Q: What surface of the target does the binder cover?

A: It covers a broad, loop-rich face of a bacterial WbqC family protein, where aromatic side chains lie among charged and polar ones. Every structure and binding outcome here comes from prediction, and nothing is measured.

Q: The target sequence is: MKLAILQPNYIPWRGYFDLIGLVDVFVLYDDVQYTKDDWRNRNQILGPSGPFWLTIPVKTKGLMGQKINEVKVLQNNWQKKHWRSIEVNYQKAPFFKNYGSELFELYQNEFEFLIDVNKKFIFKICEWLGIRTKIICSSEIVYAGESASEKVLSICEVMGATEYLSGPSAKNYLNEKLFEQNSVKVNYMDYSKYKPYPQLFSGFESHPLSIIDLLFNCGSESIKYLLIPKSKSLSTAR

The starting design, an 81-residue minibinder, is: MMTREEALEQLADMADDLEYPSRYDEPLRELMEILERTFEAERNGDDDALRSALRDYRDFAAENDDFSGDYARLFDILLNR

The predicted pose of the binder on its target:
């Protein structure tokens, strides 16, 4: 049984979904500390002048050390603004109509917590990609450990994992011997194999954009630009 | 209070999100190179290299409006060993 764990991101890039699709169980690491300047509350989409950020406004003032699952979104018009940006920039994309109305409906939900935004969008995108991996939050798991490696291993043991699939940069901190001693094999993703895909605005084919850029431009052919085996997604991809 | 290993985990998560994009986006390539130097400095216990990476991260954030510089705290955690 293969397991991966990663912090929940806002409308993540295709590598995130490949990590989900290559395992049997994917754990959203929502009970670790929130840090700004990454992809928890933002991602890039493509406009005529190049990539730009969609950033969810979140409450951080006076809340140093809060966990990801404790982060609240501001109750301003960010959902309307994000949808308008997506609609304006992607309405002429070949497959915008395939996903656009469902994405609009997602933006109509009332959200208090960042984790609920990210979960709802990740689950819907998995549905569009035909990814059927079991997804669970780490906050729903009783696990232990003092170090990052011990916590991940404890999650693996509780879930019955025999293999842990990680992003490659975990080599810089992960105690692989600890996993080996507990009969959990560690493997690492190789993100170097991605191919560029057609885009509405040329010249940005290799930019690291939200998966929705791939979906709007390629539709059901999006799977050709992922690392997921066709057998895991082909029959249900839309 | 965040631990040293937790700080490294967060830096590694950022580096993984950058692995593909940094090949094609010069600001993100600069950030990725800062992170790679940070990991090497940490492996070697080289506090001077860590301080240099922190300065470079702060300069990067000052020059790139999309970044607040919040990750500087992670470097400070590594330096308090």
């Amino acid at each position: 049984m293969k397991l991966a764990i990663l912090q929940p991101n806002y409308i993540p890039w295709r590598g995130y979904f490949d990590l989900i699709g290559l395992v049997d169980v994917f754990v959203l690491y929502d009970d670790v500390q929130y840090t700004k300047d990454d992809w928890r509350n933002r991602n890039q989409i493509l406009g005529p002048s190049g990539p730009f950020w969609l950033t969810i406004p979140v409450k951080t003032k006076g809340l140093m050390g809060q966990k990801i699952n404790e982060v609240k979104v501001l109750q301003n018009n960010w959902q309307k603004k994000h949808w308008r940006s997506i609609e304006v920039n992607y309405q002429k994309a070949p497959f915008f109509k395939n996903y656009g109305s469902e994405l609009f409906e997602l933006y109509q939900n009332e959200f208090e917590f960042l984790i609920d935004v990210n979960k709802k969008f990740i689950f819907k995108i998995c549905e569009w990609l035909g990814i059927r991996t079991k997804i669970i939050c780490s906050s729903e798991i009783v696990y232990a450990g003092e170090s990052a490696s011990e916590k991940v291993l404890s999650i693996c043991e509780v879930m019955g994992a025999t293999e842990y699939l990680s992003g490659p940069s975990a080599k810089n901190y992960l105690n692989e011997k600890l996993f080996e001693q507990n009969s959990v094999k560690v493997n690492y993703m190789d993100y170097s194999k991605y191919k560029p895909y057609p885009q509405l605005f040329s010249g940005f084919e290799s930019h690291p954009l939200s998966i929705i850029d791939l979906l709007f431009n390629c539709g059901s052919e999006s799977i050709k630009y992922l690392l997921i085996p066709k057998s895991k997604s082909l029959s249900t991809a839309r | 209070m965040m631990t040293r290993e937790e700080a490294l985990e967060q830096l590694a998560d950022m580096a993984d999100d950058l692995e593909y994009p940094s090949r094609y986006d010069e600001p993100l390539r600069e950030l990725m190179e800062i992170l790679e130097r940070t990991f090497e400095a940490e492996r070697n216990g080289d506090d001077d290299a860590l301080r240099s990476a922190l300065r470079d991260y702060r300069d990067f954030a000052a020059e790139n409006d999309d970044f607040s510089g919040d990750y500087a705290r992670l470097f400070d955690i590594l330096l308090n060993r």

Edits are always in the binder, and the partners they touch are in the target. What happens with methionine 2 to tyrosine and glycine 69 to tyrosine?

A: Met2 rests against the target's Gln33, and the Gly69 backbone hydrogen-bonds to Asp37. The pair is predicted to weaken binding greatly. No reliable pose emerges. A bulky ring may not suit the glycine's loop, though either edit could be responsible.

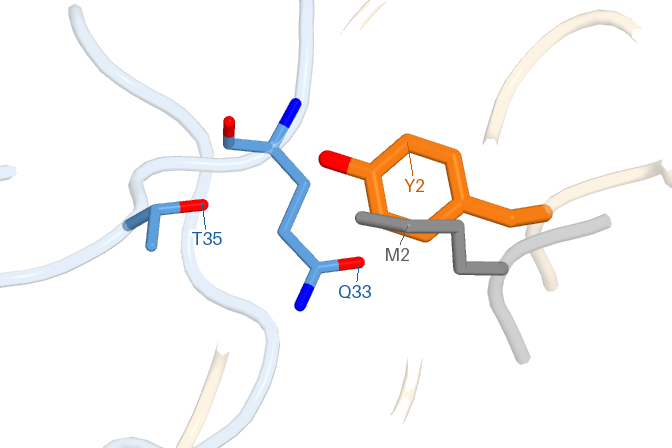
Methionine 2 to tyrosine near the target's Gln33 and Thr35, with the old side chain gray, the new one orange and target residues blue. The close-ups each come from a single predicted structure, whose polar contacts are dashed; the discussion ignores those that don't recur across predictions.

Q: What about methionine 2 to proline, leucine 18 to lysine, phenylalanine 67 to isoleucine and serine 68 to isoleucine?

A: Met2 touches the target's Gln33, Leu18 touches Trp39, and both Phe67 and Ser68 meet Asp37, the serine through hydrogen bonds. This variant is far inferior by the score. Its placement is uncertain, but a charge replacing leucine against tryptophan is one plausible cost.

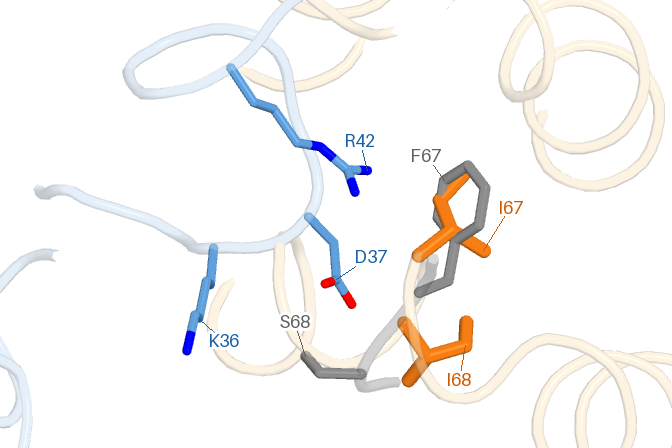
Serine 68 and phenylalanine 67 to isoleucine, laid onto the earlier pose near the target's Lys36, Asp37 and Arg42.

Q: Take glutamate 9 to leucine, glutamine 10 to phenylalanine, tyrosine 20 to histidine and phenylalanine 39 to valine.

A: Glu9 lies against the target's Ala148 and Tyr173, while Gln10 hydrogen-bonds to Gln33 and Thr35. Tyr20 contacts Trp13, Tyr194 and Arg14, and Phe39 meets Asn172. Predicted binding weakens sharply. There is no dependable pose, but losing polar groups and aromatic surface together may be too much.

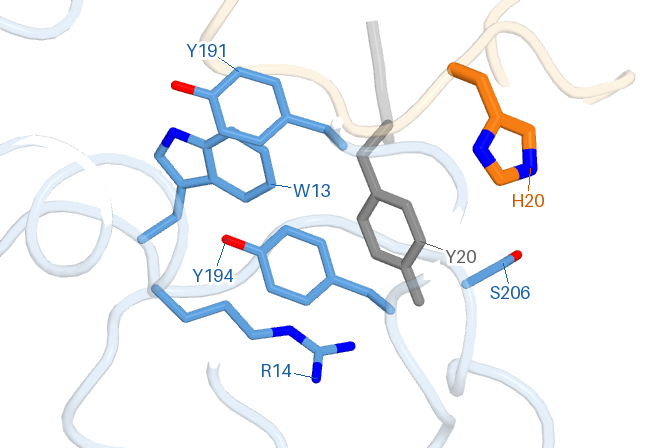
Tyrosine 20 to histidine among the target's Trp13, Arg14, Tyr191 and Tyr194.

Q: And methionine 14 to lysine, aspartate 16 to tyrosine, proline 21 to glutamine and phenylalanine 67 to glutamate?

A: Met14 grazes the target's Asp37 to Trp39 stretch. Asp16 hydrogen-bonds to Ser169, Pro21 sits against Pro208, and Phe67 against Asp37. By the score, the result is much inferior. The pose is unresolved. Tyrosine probably cannot copy aspartate's compact hydrogen bonding, and Glu67 could repel Asp37.

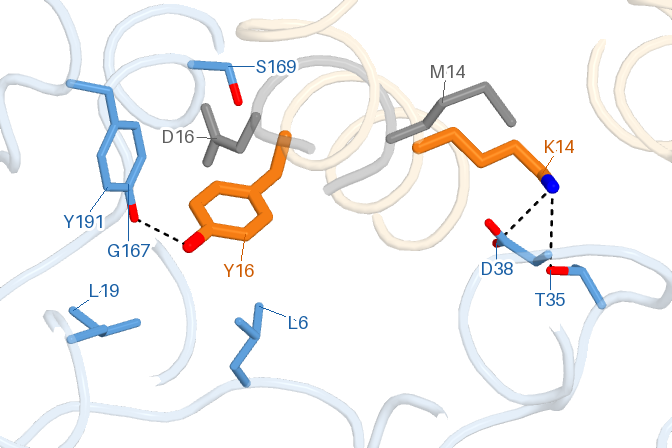
Aspartate 16 to tyrosine and methionine 14 to lysine, with the target's Asp38, Gly167, Ser169 and Tyr191.

Q: How about glutamine 10 to isoleucine, arginine 43 to serine, aspartate 70 to leucine and tyrosine 71 to leucine?

A: Gln10 hydrogen-bonds to the target's Gln33 and Thr35, and Arg43 to Asn172. Asp70 and Tyr71 hold the loop from Thr35 to Asp38. A large weakening of binding is predicted. No pose is trustworthy, though removing so many hydrogen-bonding groups is a likely cause.

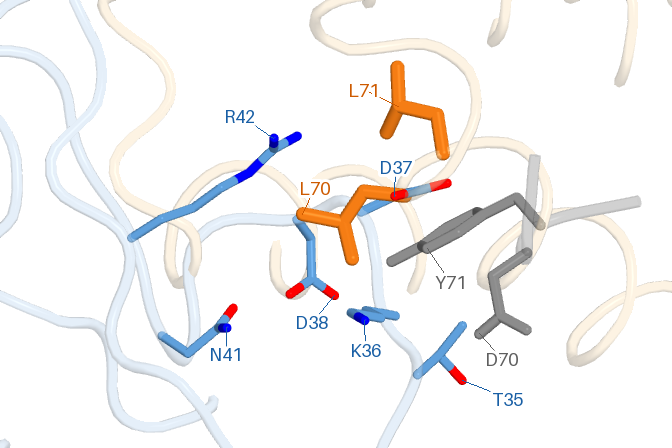
Tyrosine 71 and aspartate 70 to leucine, laid onto the earlier pose beside the target's Thr35 to Asp38 loop.

Q: What comes of alanine 12 to leucine with tyrosine 71 to lysine?

A: Ala12 nestles against the target's Ser169 and Tyr173, and Tyr71 lines that same loop, hydrogen-bonding to Asp38. This design scores as far inferior. It has no settled placement. Leucine may crowd the alanine's niche, or the loop may miss the ring.

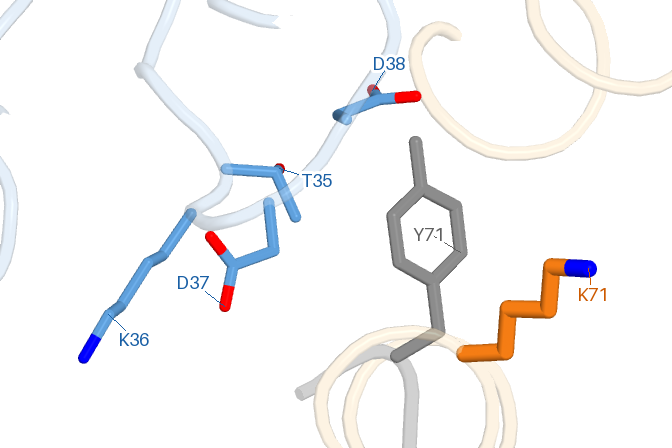
Tyrosine 71 to lysine beside the target's Thr35, Lys36, Asp37 and Asp38.

Q: Consider glutamate 5 to histidine and glutamate 19 to tyrosine.

A: Glu5 hydrogen-bonds along the target's Ser147 to Ser149, while Glu19 sits near the similarly charged Asp190. Together they are predicted to weaken binding severely, so the start remains the best design so far. No convincing pose appears. Any relief of repulsion may be outweighed by poorly fitting rings.

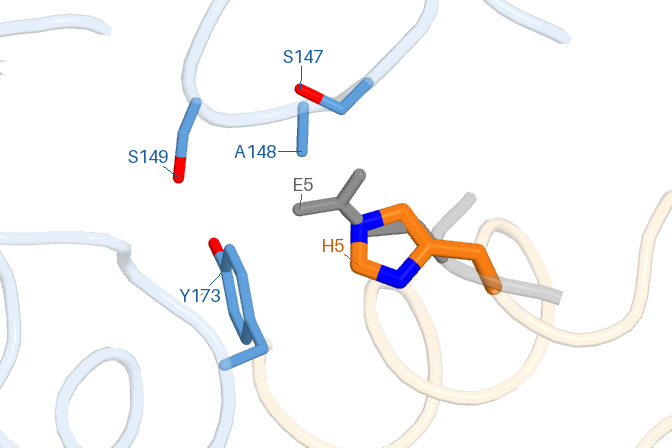
Glutamate 5 to histidine near the target's Ser147, Ala148, Ser149 and Tyr173.

Q: What about glutamine 10 to histidine and aspartate 13 to glutamate?

A: Gln10 hydrogen-bonds to the target's Thr35 and Gln33 backbone, and Asp13 to Gln7. The pair is superior by the score, and both edits carry forward. His10 keeps the Gln33 bond, adds one to Gln7 and leans on Thr35. Glu13 forms a salt bridge with Arg40, probably thanks to its extra reach. Either or both may explain the gain.

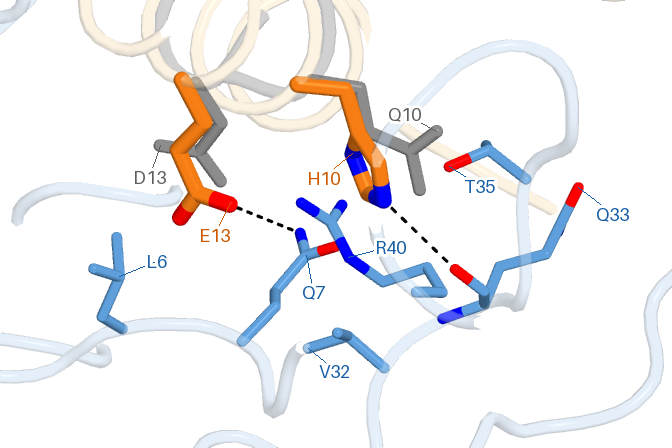
Glutamine 10 to histidine and aspartate 13 to glutamate, with the target's Gln7, Gln33, Thr35 and Arg40.

Q: From that design, what do glutamate 6 to aspartate and aspartate 17 to valine do?

A: Glu6 makes a salt bridge with the target's Lys151, and Asp17 lies against Trp39. The step is predicted to strengthen binding and gives the best design so far. Asp6 has no stable partner, while Val17 touches Trp13, Trp39 and Pro208. That nonpolar pocket plausibly prefers valine to a carboxylate, although the edits are not separated.

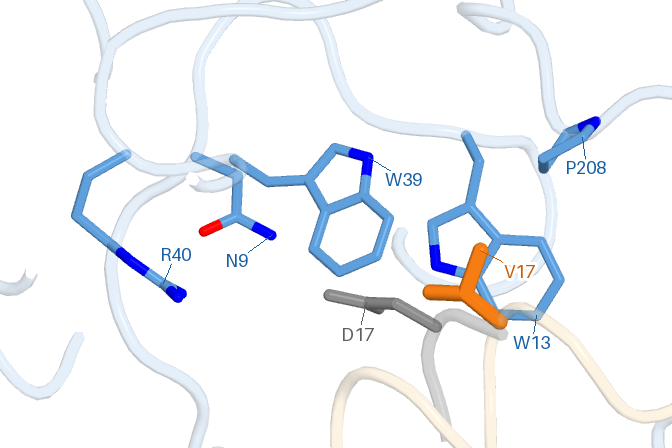
Aspartate 17 to valine among the target's Trp13, Trp39, Arg40 and Pro208.

Q: Now take leucine 28 to tyrosine, aspartate 66 to glutamate, arginine 73 to glutamate and leucine 74 to glutamate.

A: Leu28 only brushes the target's Pro208, the Asp66 backbone hydrogen-bonds to Arg42, and Arg73 and Leu74 have no lasting contact. The score rates this variant superior, so all four stay. Tyr28 lies against His207 and hydrogen-bonds to it, and Glu74 pairs with Lys36. Glu66 and Glu73 make only glancing contact. The gain may come from engaging the rim, where extra negative charge suits the lysine.

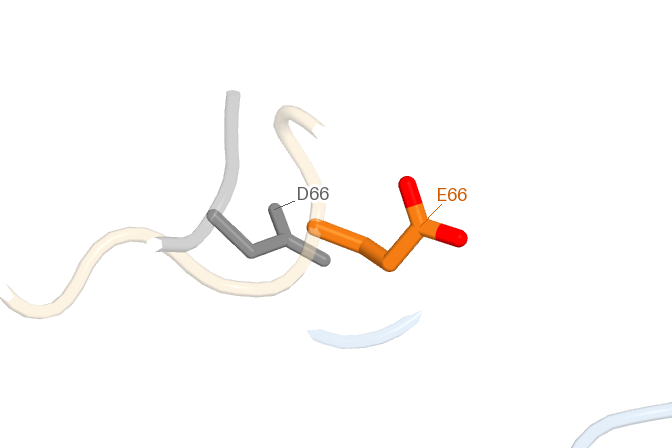
Aspartate 66 to glutamate, with the old binder laid onto the new pose and no target residue close enough to draw.

Q: How do glutamate 9 to methionine and methionine 14 to alanine fare?

A: Glu9 now hydrogen-bonds to the target's Gln7, and Met14 rests on Trp39. The prediction is weaker binding, and neither is kept. Met9 touches Tyr173 without the Gln7 bond, and Ala14 scarcely reaches Trp39. The binder's Met1 and Asp6 also lose bonds to Gln33. Reduced cover of the tryptophan may contribute alongside these polar losses.

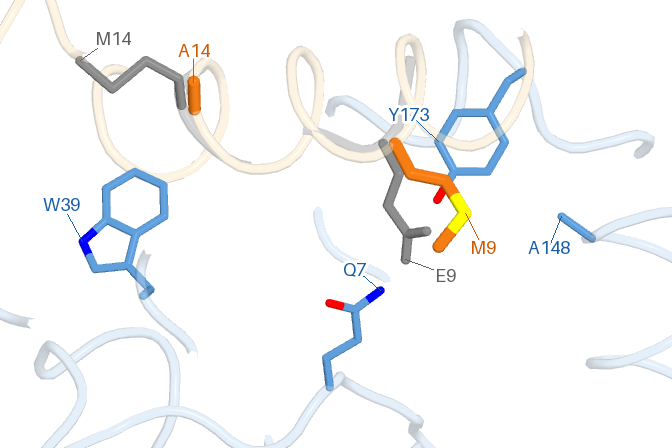
Glutamate 9 to methionine and methionine 14 to alanine, with the target's Gln7, Trp39 and Tyr173.

Q: And aspartate 25 to glutamate with serine 68 to arginine?

A: Asp25 hydrogen-bonds to the target's Ser206, and Ser68 to Trp53. This pair is inferior by the score and is dropped. Glu25 bonds to both Ser206 and His207, but Arg68 lands near Arg42. Repulsion between the arginines is a likely penalty.

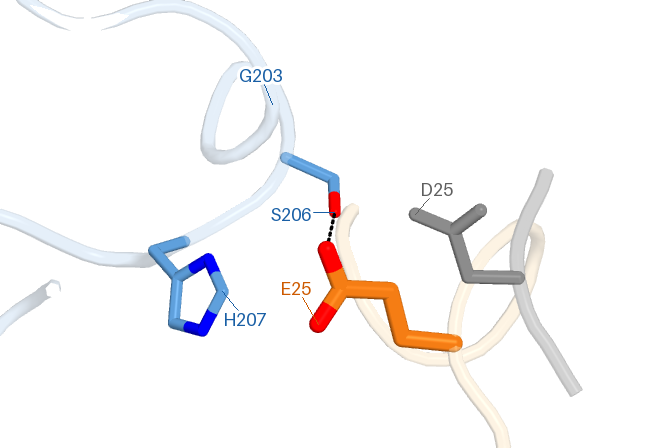
Aspartate 25 to glutamate near the target's Gly203, Ser206 and His207.

Q: What about serine 68 to leucine and aspartate 70 to glutamine?

A: Ser68 has its bond to the target's Trp53, and the Asp70 backbone bonds to Lys36. Binding is predicted to strengthen, making this the best design so far. Leu68 has no consistent partner, so the serine's bond seems dispensable. Gln70 keeps the backbone bond and adds one to Arg42, which also gains a salt bridge from the binder's Glu66. Better pairing around that arginine may explain the result.

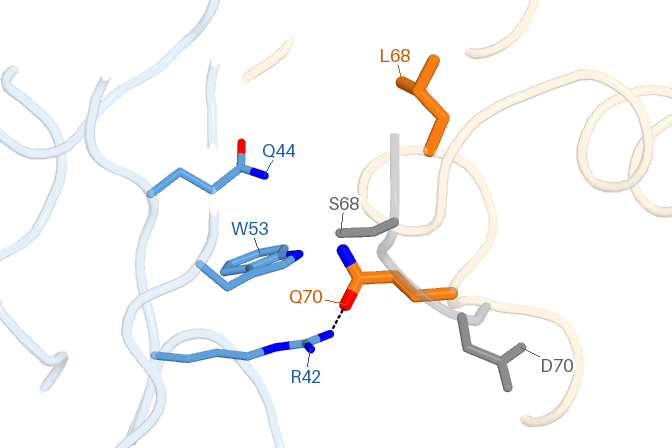
Aspartate 70 to glutamine and serine 68 to leucine, with the target's Arg42, Gln44 and Trp53.

Q: What follows from glutamate 5 to methionine and phenylalanine 39 to methionine?

A: Glu5 touches the target's Ser147 and hydrogen-bonds to the Ala148 backbone, while Phe39 meets Asn172. The score is essentially unchanged, and the edits are not adopted. Met5 contacts Ala148 and Tyr173, and Met39 contacts Ser169 and Asn172. Flexible packing perhaps offsets what is lost.

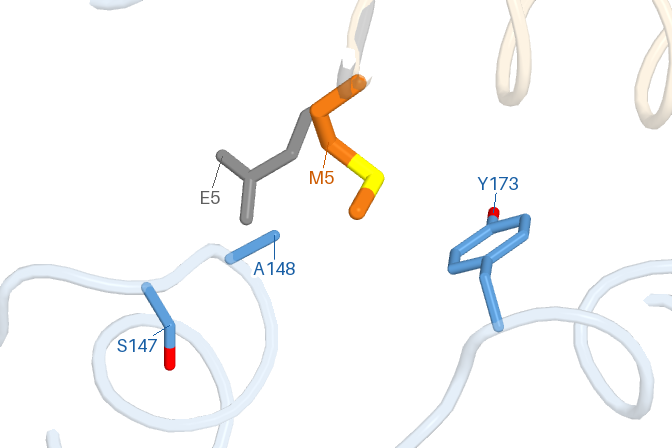
Glutamate 5 to methionine beside the target's Ser147, Ala148 and Tyr173.

Q: And glutamate 9 to glutamine with phenylalanine 67 to leucine?

A: Glu9 bonds to the target's Gln7 and touches Tyr173. Phe67 now sits among Trp39, Gln44, Trp53, His207 and Pro208. Predicted binding stays about level, and the best design so far stands. Both new residues make only faint contact. The binder's Val17 and Leu68 pick up Trp39 and Pro208 respectively, which may compensate.

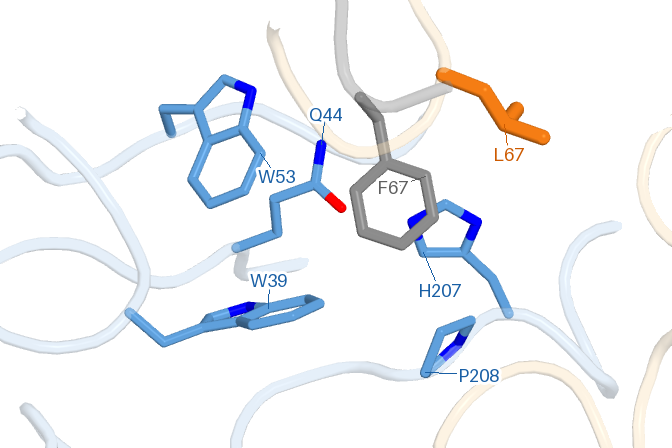
Phenylalanine 67 to leucine among the target's Trp39, Gln44, Trp53, His207 and Pro208.

Q: What of alanine 12 to arginine, aspartate 16 to valine, glutamate 19 to phenylalanine and tyrosine 20 to glutamine?

A: Ala12 touches the target's Ser169 and Tyr173, and Asp16 bonds to Ser169. Glu19 bonds to the backbone of Tyr191 and Ser192, and Tyr20 lies against Tyr194, Lys195 and Ser206. The variant is far inferior by the score and is discarded. No credible pose remains, probably because crowding, lost hydrogen bonds and a missing ring all affect one helix.

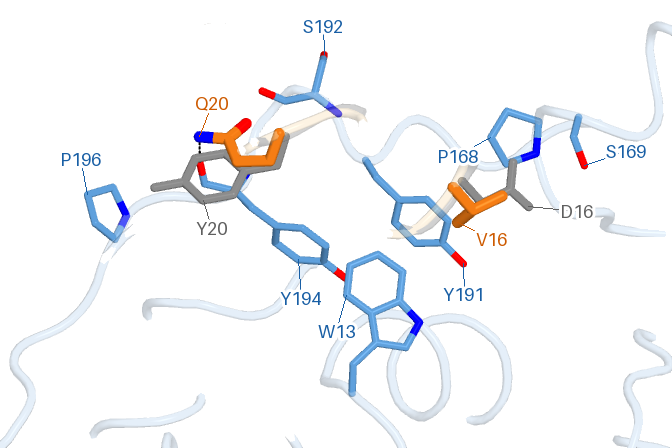
Tyrosine 20 to glutamine and aspartate 16 to valine, with the target's Pro168, Ser169, Tyr191 and Tyr194.

Q: Which design is best overall?

A: The one reached with serine 68 to leucine and aspartate 70 to glutamine. It also carries Asp6, His10, Glu13, Val17, Tyr28, Glu66, Glu73 and Glu74. It is far superior to the start by the score, with a confidently predicted interface.

Its sequence is: MMTREDALEHLAEMADVLEYPSRYDEPYRELMEILERTFEAERNGDDDALRSALRDYRDFAAENDEFLGQYAEEFDILLNR

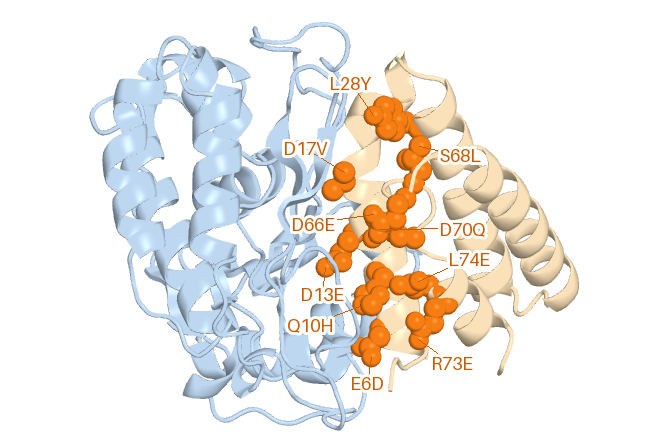
The whole final complex, with the target pale blue, the binder pale orange and side chains that differ from the start as orange spheres.

Q: What does this target want from a binder?

A: The predictions favor a first helix that mixes polar and nonpolar side chains. Polar His10 meets the target's Thr35, acidic Glu13 reaches Arg40, and nonpolar Val17 fits by Trp13 and Pro208. Small Ala12 and hydrogen-bonding Asp16 face Ser169, Glu19 bonds to the backbone around Tyr191, and aromatic Tyr20 covers Tyr194. Around the rim, they favor Tyr28 at the target's His207, and acidic or polar residues at binder positions 66, 70 and 74 facing Arg42 and Lys36.

Binder positions 5, 9, 39 and 67 tolerate some substitutions. The predictions disfavor variants with bulk at 12, a ring at 19, replacements for Asp16 or Tyr20, alanine at 14, or a positive charge beside the target's Arg42. Since every step combines edits, each single-position preference remains an inference.